# Design review: a minibinder against an archaeal DUF192 domain-containing protein

Target sequence: MIKNTTKNFVIIKKAKICRSIICKACGFMFRLQTPDYAQVFIFNNERKIDLHMFFVFFPIDVLFLDKDKKVVEIKKNFEPFAYYSPKVKAQYIVELPVGMLKKTKVGDNIGFG

Starting binder, 66 residues: GEEAEEAFLEEFEQFAKFVLRQYPDDEEEVEELFKKVFEQMRRRVSPRVVRRAKRRLRRVRRAARQ

Co-folded model of the target and the binder:
């Protein structure tokens, strides 16, 4: 479950935690349909984390979270086959089907796990 | 067709560049990642396309060592 704890609502009920490089690099690759779950990429430290959508066939929304799980950057409607280099460092990435963020904004805290 | 095949190989090349740039110090896990990606490719494209993708990976890896 992914929750906006600042605004007290559930963003999405299902989440997959990705710790390995394989899980993080593959993401939603080669899936034919938009998933019904989020993916959470966990890194050991804050760093600039580039993202790719190569071989991903549907758009997603993305949250970049700092070490305290606060939203520091949002990429909405990240399109198939695109590449994104964020402006800020993050330690967690949440990839979601489009449209789940609702009122979520930079500065909100996110709960998962 | 050949245009679709070339577009696929270009996407793979961009993915390979991304992986090598993002995880430069994780050679063993990166090797395992590409093995899994090729397993997925074999289910979707011909053996010829898989062989061409492997050649692209070798080229990208050589360029990254420069």
């Amino acid at each position: 479950m992914i929750k906006n704890t600042t605004k007290n609502f559930v963003i999405i009920k299902k989440a997959k935690i990705c710790r390995s490089i394989i899980c993080k690099a593959c993401g939603f690759m080669f899936r034919l349909q938009t998933p019904d779950y989020a993916q959470v990429f966990i890194f050991n430290n804050e760093r600039k984390i580039d993202l790719h959508m190569f071989f991903v066939f549907f758009p997603i929304d993305v949250l970049f979270l700092d070490k305290d799980k606060k939203v520091v950057e949002i990429k909405k409607n990240f399109e198939p086959f695109a590449y994104y280099s964020p402006k800020v460092k993050a330690q967690y990435i949440v990839e979601l089907p489009v449209g789940m963020l609702k009122k979520t904004k930079v500065g909100d805290n996110i709960g998962f796990g | 067709g050949e245009e679709a095949e070339e577009a696929f190989l270009e996407e793979f090349e961009q993915f390979a560049k991304f992986v090598l740039r993002q995880y430069p110090d994780d050679e063993e896990e990166v090797e395992e990642l590409f093995k899994k990606v090729f397993e997925q490719m074999r289910r979707r494209v011909s053996p010829r396309v898989v062989r061409r993708a492997k050649r692209r990976l070798r080229r990208v890896r050589r360029a990254a060592r420069q």

The site on this DUF192 protein is largely hydrophobic. The binder's first helix lies along target loop residues D50, L51, H52, F54, F55, F81 and Y83, and also reaches target M29. The binder's following loop meets target I21, and its second helix covers target I21, I22 and A25, all helical, before reaching F30 in a target loop.

All structures and effects described here come from computation, not from experiment. Each round mutates the running best, initially the starting binder.

## Round 1: Y23I

Versus the running best, Y23I is predicted to bind worse. Binder Y23, in the loop after the first helix, rests against target I21. The variant cannot be placed reliably, so its contacts are unknown. Isoleucine keeps hydrophobic character, which suggests that tyrosine's ring or hydroxyl matters. Y23 stays.

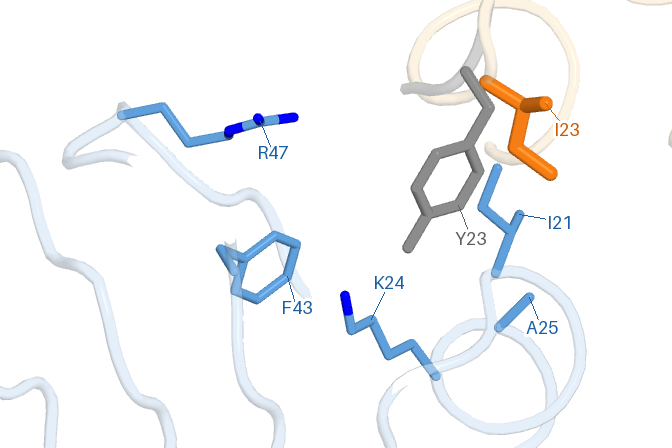
Y23I is shown with the old side chain in gray, the new one in orange and target residues, including I21, K24 and A25, in blue. The close-ups each come from a single predicted structure, whose polar contacts are dashed; the text counts only contacts that most of the models share.

## Round 2: F15M, Y23F and V37L

One would expect the F15M, Y23F and V37L variant to bind more weakly than the running best. In the binder's first helix, F15 contacts target M29, H52 and F54. Binder Y23 meets target I21, and V37 in the second helix grazes target F30. No dependable complex emerges, and the loss cannot be assigned to one mutation. All are dropped.

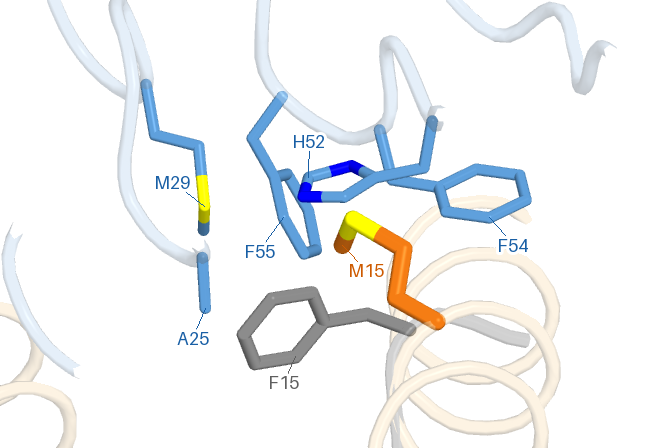
F15M is shown near target M29, H52 and F54, with the variant laid onto the earlier design's pose.

## Round 3: Q40M

Against the target, Q40M makes for a far better predicted binder. Position 40, in the binder's second helix, lies against target F30 before and after. Methionine replaces a polar amide with a flexible, nonpolar thioether, which probably suits the aromatic ring better. Elsewhere, binder E11 gains a hydrogen bond to the backbone of target F55, and binder E32 leaves target I22. Q40M is carried forward.

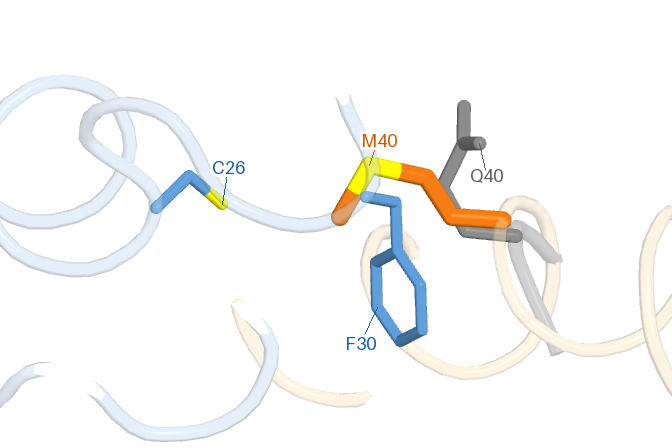
Q40M is shown beside target C26 and F30.

## Round 4: E11T

The computed verdict on E11T is improved binding. Binder E11, in the first helix, contacts target F54, F55 and F81. Threonine keeps these contacts but gives up the hydrogen bond to the target F55 backbone. Removing a charge from among aromatic rings may be worth more than that bond. E11T joins Q40M in the running best.

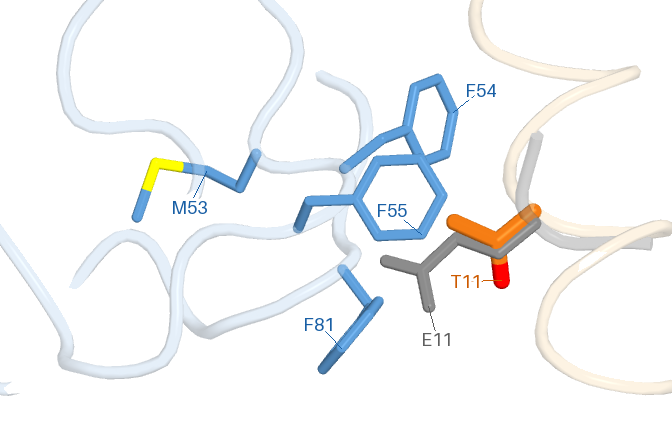
E11T is shown among target F54, F55 and F81.

## Round 5: R44F

The complex with the R44F variant is predicted to be about as tight as with the running best. Binder R44, late in the second helix, touches target F30 and hydrogen-bonds to its backbone. Phenylalanine loses the bond, keeps the contact and reaches target L32, while binder E29, E32 and K36 settle against target I22. The added packing may simply offset the lost bond. R44 stays.

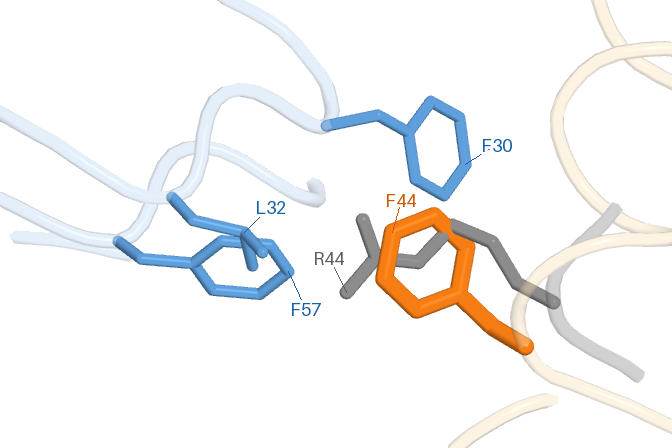
R44F is shown near target F30, L32 and F57.

## Round 6: T11I, L33F and R44K

Computationally, the binder carrying T11I, L33F and R44K binds far less favorably than the running best. Binder T11 meets target F54, F55 and F81, L33 in the second helix sits on target I22 and A25, and binder R44 bonds to target F30. The variant has no reliable placement. A ring at position 33 could crowd the target helix, but the mutations are not separated. None is kept.

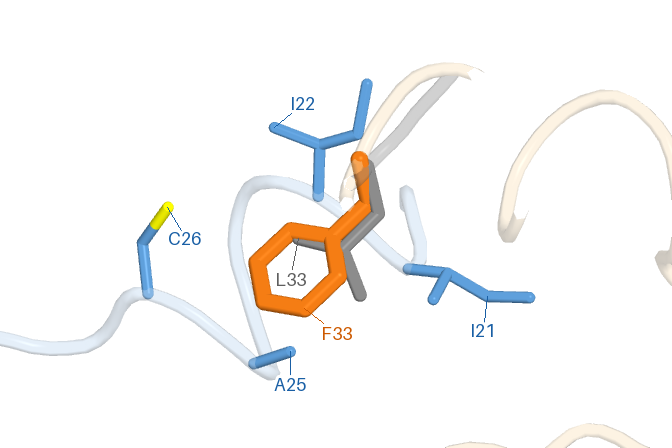
L33F is shown facing target I21, I22, A25 and C26.

## Round 7: Y23L

Versus the running best, Y23L binds far worse in the model. It replaces the binder tyrosine resting on target I21, and no trustworthy complex results. As with isoleucine, a branched aliphatic side chain seems a poor substitute in this loop. Y23 stays.

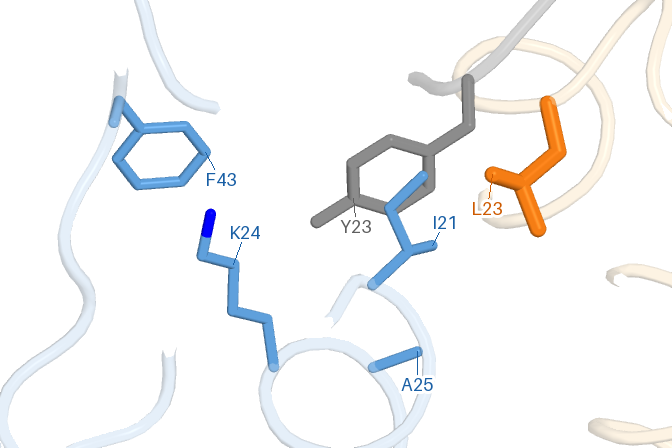
Y23L is shown near target I21, K24, A25 and F43.

## Round 8: Q22K, D26W and E29I

One would expect the Q22K, D26W and E29I variant to bind much more weakly than the running best. On either side of the binder's loop, Q22 and E29 hydrogen-bond to the backbone of target D50 and I21 respectively, while the loop's D26 touches target I21. Isoleucine's side chain cannot hydrogen-bond, lysine adds charge and tryptophan adds bulk. Any of these could contribute, but the new contacts are unresolved. All are dropped.

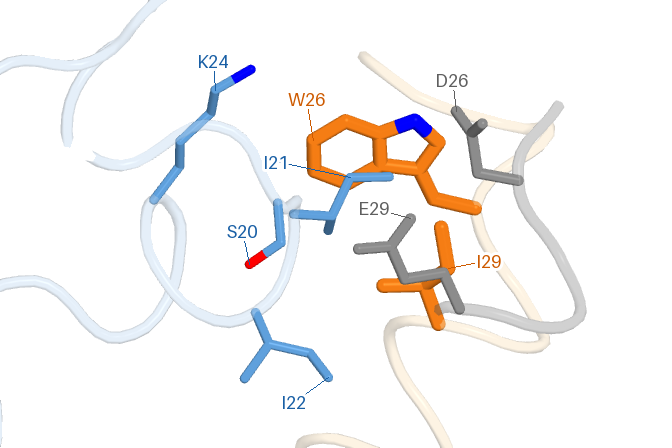
E29I and D26W are shown near target S20, I21, I22 and K24, with the variant laid onto the earlier design's pose.

## Round 9: Q14R

Against the target, Q14R makes for an essentially unchanged binder, as modelled. Both side chains lean on target F54 from the binder's first helix, perhaps through their shared methylene groups. Q14 stays.

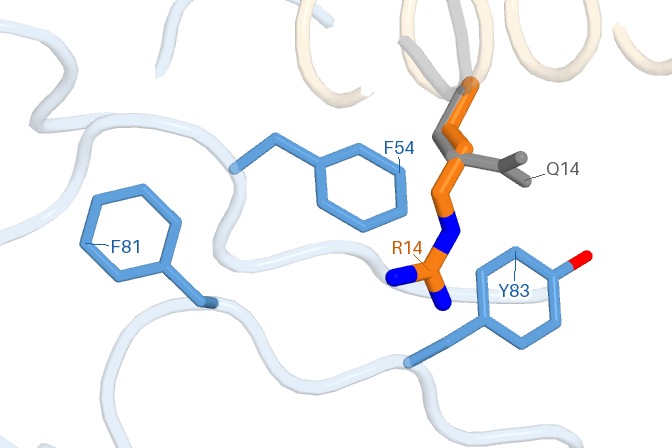
Q14R is shown beside target F54, F81 and Y83.

## Round 10: T11P, F15M and R21E

The predicted verdict on T11P, F15M and R21E is sharply reduced binding. All lie in the binder's first helix, where T11 and F15 flank target F54 and R21 hydrogen-bonds to target Y83. The variant's position on the target is uncertain. Proline may disrupt the helix, although the lost ring and reversed charge are also candidates. None is kept.

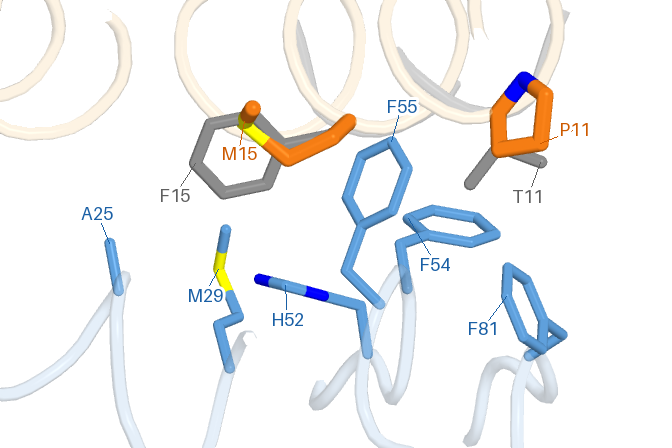
F15M and T11P are shown near target M29, H52, F54, F55 and F81.

## Round 11: F18N

The complex with the F18N variant is predicted to be far looser than with the running best. Binder F18, in the first helix, nestles among target D50, L51, H52 and Y83. Asparagine trades that packing for a hydrogen bond to the target D50 backbone, and binder R21 gains a salt bridge to the same residue. These polar links apparently cannot replace the ring. F18 stays.

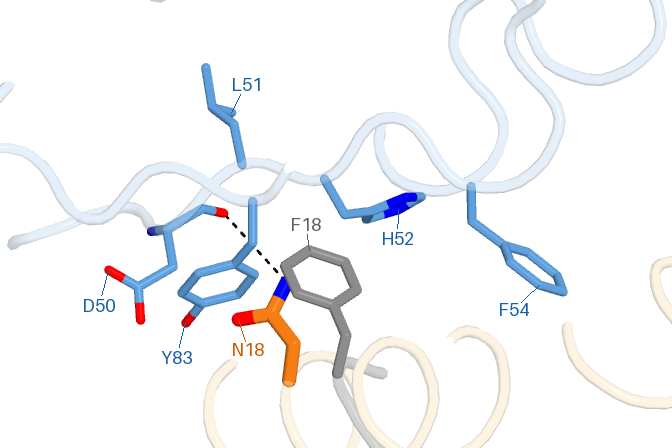
F18N is shown among target D50, L51, H52 and Y83.

## Round 12: L33I

Computationally, the binder carrying L33I binds comparably to the running best. Isoleucine keeps leucine's contacts with target I22 and A25 and adds target I21. Binder E29 and E32 gain contact with target I22, as does binder K36 with target C26. However, binder R21 and E29 lose their hydrogen bonds to target Y83 and I21, so gains and losses may cancel. L33 stays.

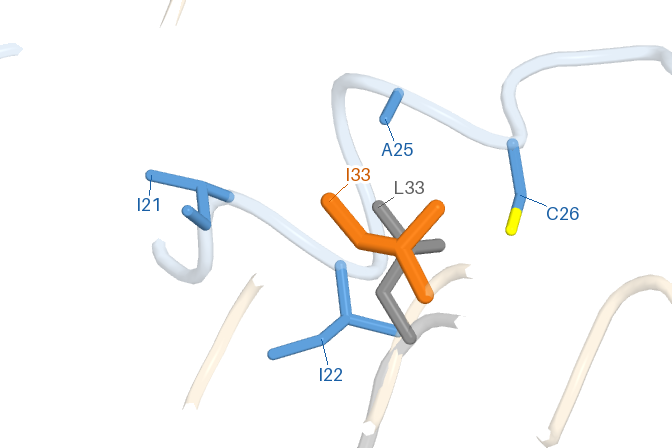
L33I is shown facing target I21, I22, A25 and C26.

## Round 13: T11A, F18R and L33F

Versus the running best, the combination of T11A, F18R and L33F is predicted to bind far worse. It shortens the side chain facing target F54, F55 and F81, puts a charge where a ring meets target H52 and Y83, and adds bulk opposite target I22 and A25. With no credible complex and no mutation isolated, the cause remains open. All are dropped.

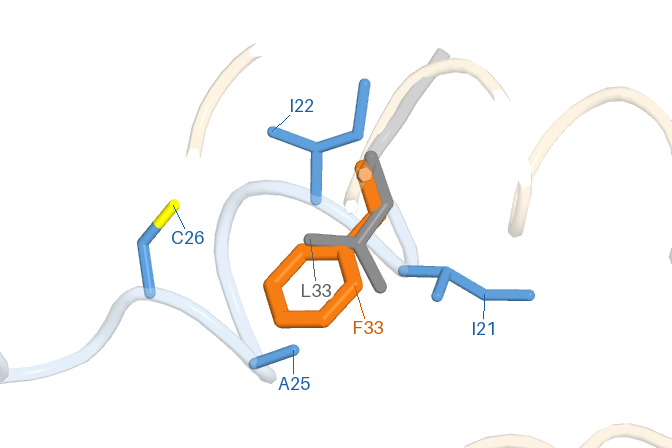
L33F is shown alongside target I21, I22, A25 and C26.

## Round 14: V45A

One would expect the V45A variant to bind about as tightly as the running best. Position 45 lies in the loop after the binder's second helix, and neither side chain makes lasting contact with the target, which probably explains the indifference. V45 stays.

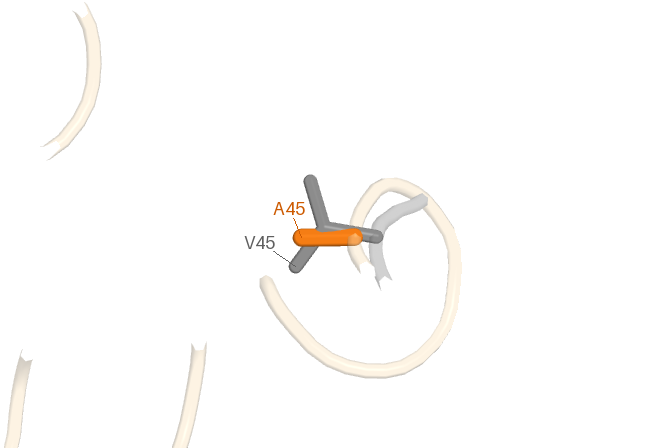
V45A is shown with no target residue close enough to be drawn.

## Round 15: F12L

Against the target, F12L makes for a worse predicted binder. Binder F12, in the first helix, contacts target F55, and so does leucine, so the contacts alone do not explain the loss. A broader, aromatic surface may fit better here. F12 stays.

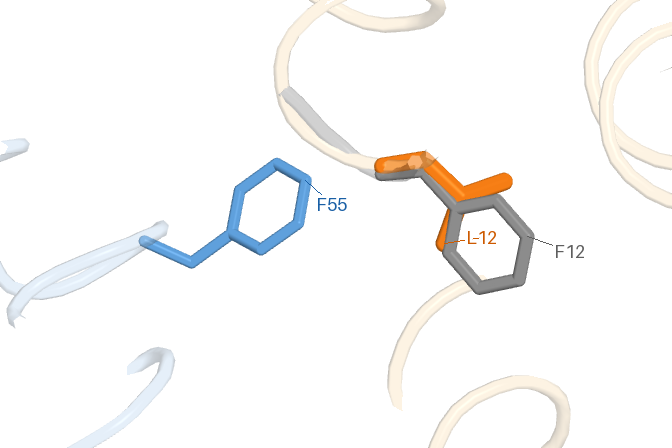
F12L is shown beside target F55.

## Round 16: F18L

The computed verdict on F18L is greatly reduced binding. Leucine retains phenylalanine's contacts with target H52 and Y83 but loses those with target D50 and L51. Binder R21 gains a salt bridge to target D50, and binder E29 touches target I22, without making up the difference. Taken with F18N, this suggests that the position needs a ring's size and shape as well as hydrophobicity. F18 stays.

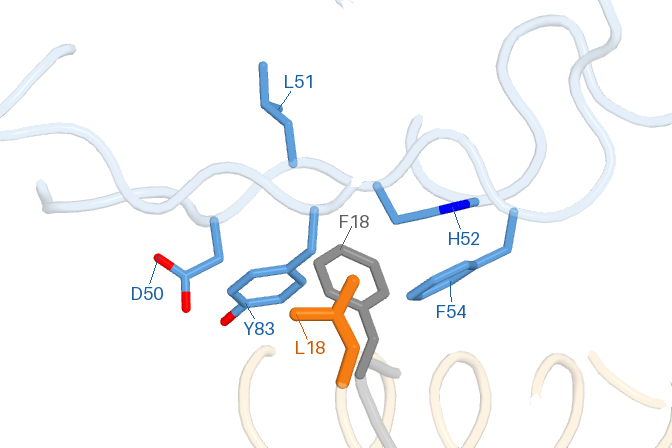
F18L is shown among target D50, L51, H52 and Y83.

## Round 17: K36V, R44F and V50I

The complex with the K36V, R44F and V50I variant is predicted to be tighter than with the running best. In the binder's second helix, K36 only brushes target I22, whereas valine sits against it. Binder F44 again contacts target F30 and L32 at the cost of a backbone hydrogen bond. Position 50, in the binder's third helix, has no consistent target contact before or after. Binder E32 and M41 gain contacts with target I22 and F30 respectively.

R44F alone is neutral in round 5, so the gain presumably involves another mutation or the combination. Nonpolar cover for target I22 is a plausible cause, but K36V is not tested alone. All three are carried forward.

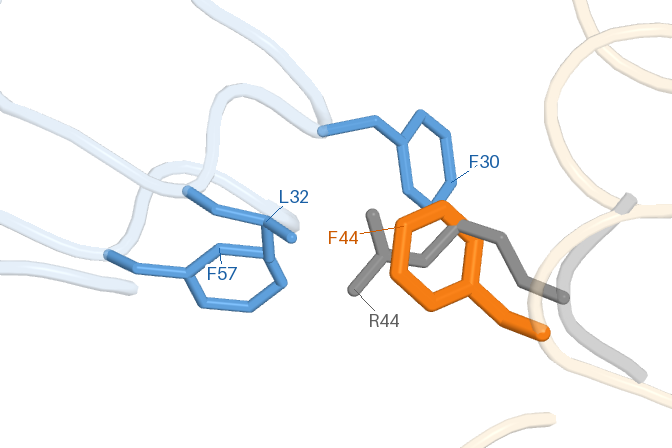
R44F is shown alongside target F30, L32 and F57.

## Round 18: Q14R

Computationally, the binder carrying Q14R binds comparably to the new running best. As in round 9, arginine preserves glutamine's contact with target F54, and its charge finds no evident partner. Q14 stays.

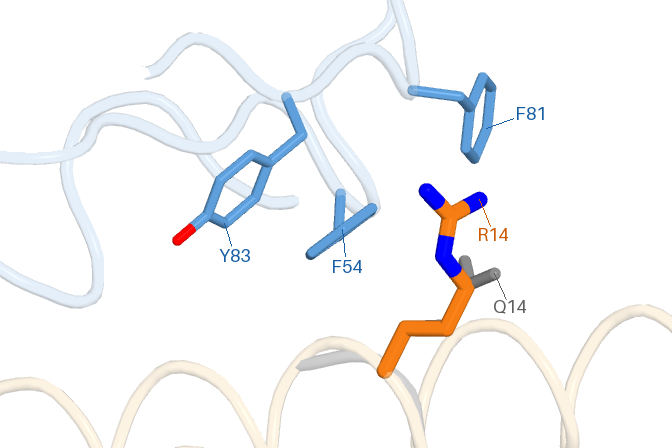
Q14R is shown near target F54, F81 and Y83.

## The overall best design

The best design carries E11T, K36V, Q40M, R44F and V50I. It is predicted to bind far better than the starting binder, and its interface is modelled with confidence.

Final sequence: GEEAEEAFLETFEQFAKFVLRQYPDDEEEVEELFKVVFEMMRRFVSPRVIRRAKRRLRRVRRAARQ

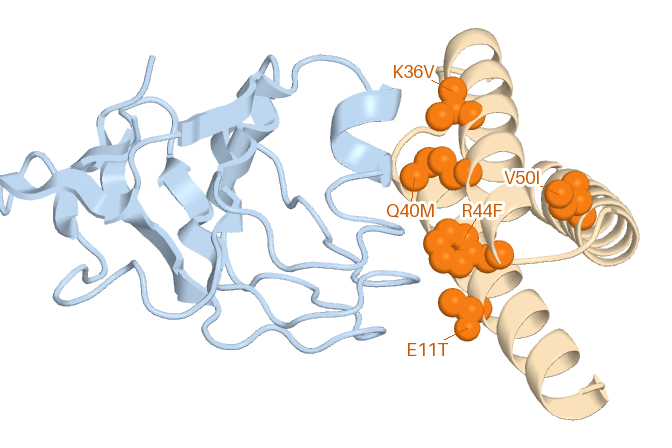
The whole final complex is shown with the target in pale blue, the binder in pale orange and side chains that differ from the start as orange spheres.

## What this target wants from a binder

The predictions favor uncharged side chains against the target's aromatic patches, most clearly methionine at binder position 40 against target F30, then threonine at 11 against target F54, F55 and F81. They also favor binder rings: F18 against target D50, L51, H52 and Y83, F12 against target F55, and Y23 against target I21. Binder V36, F44 and I50 are favored as a set.

Binder F15 and the hydrogen-bonding R21, Q22 and E29 are reasonable to keep, although they are only mutated in combinations. The binder tolerates arginine at 14, isoleucine at 33 and alanine at 45.

The predictions argue against aliphatic replacements for the rings at binder positions 12, 18 and 23, and against trading the packing at 18 for polar bonds. Proline at 11, methionine at 15 and phenylalanine at 33 deserve caution, since each appears only in combinations predicted to bind worse.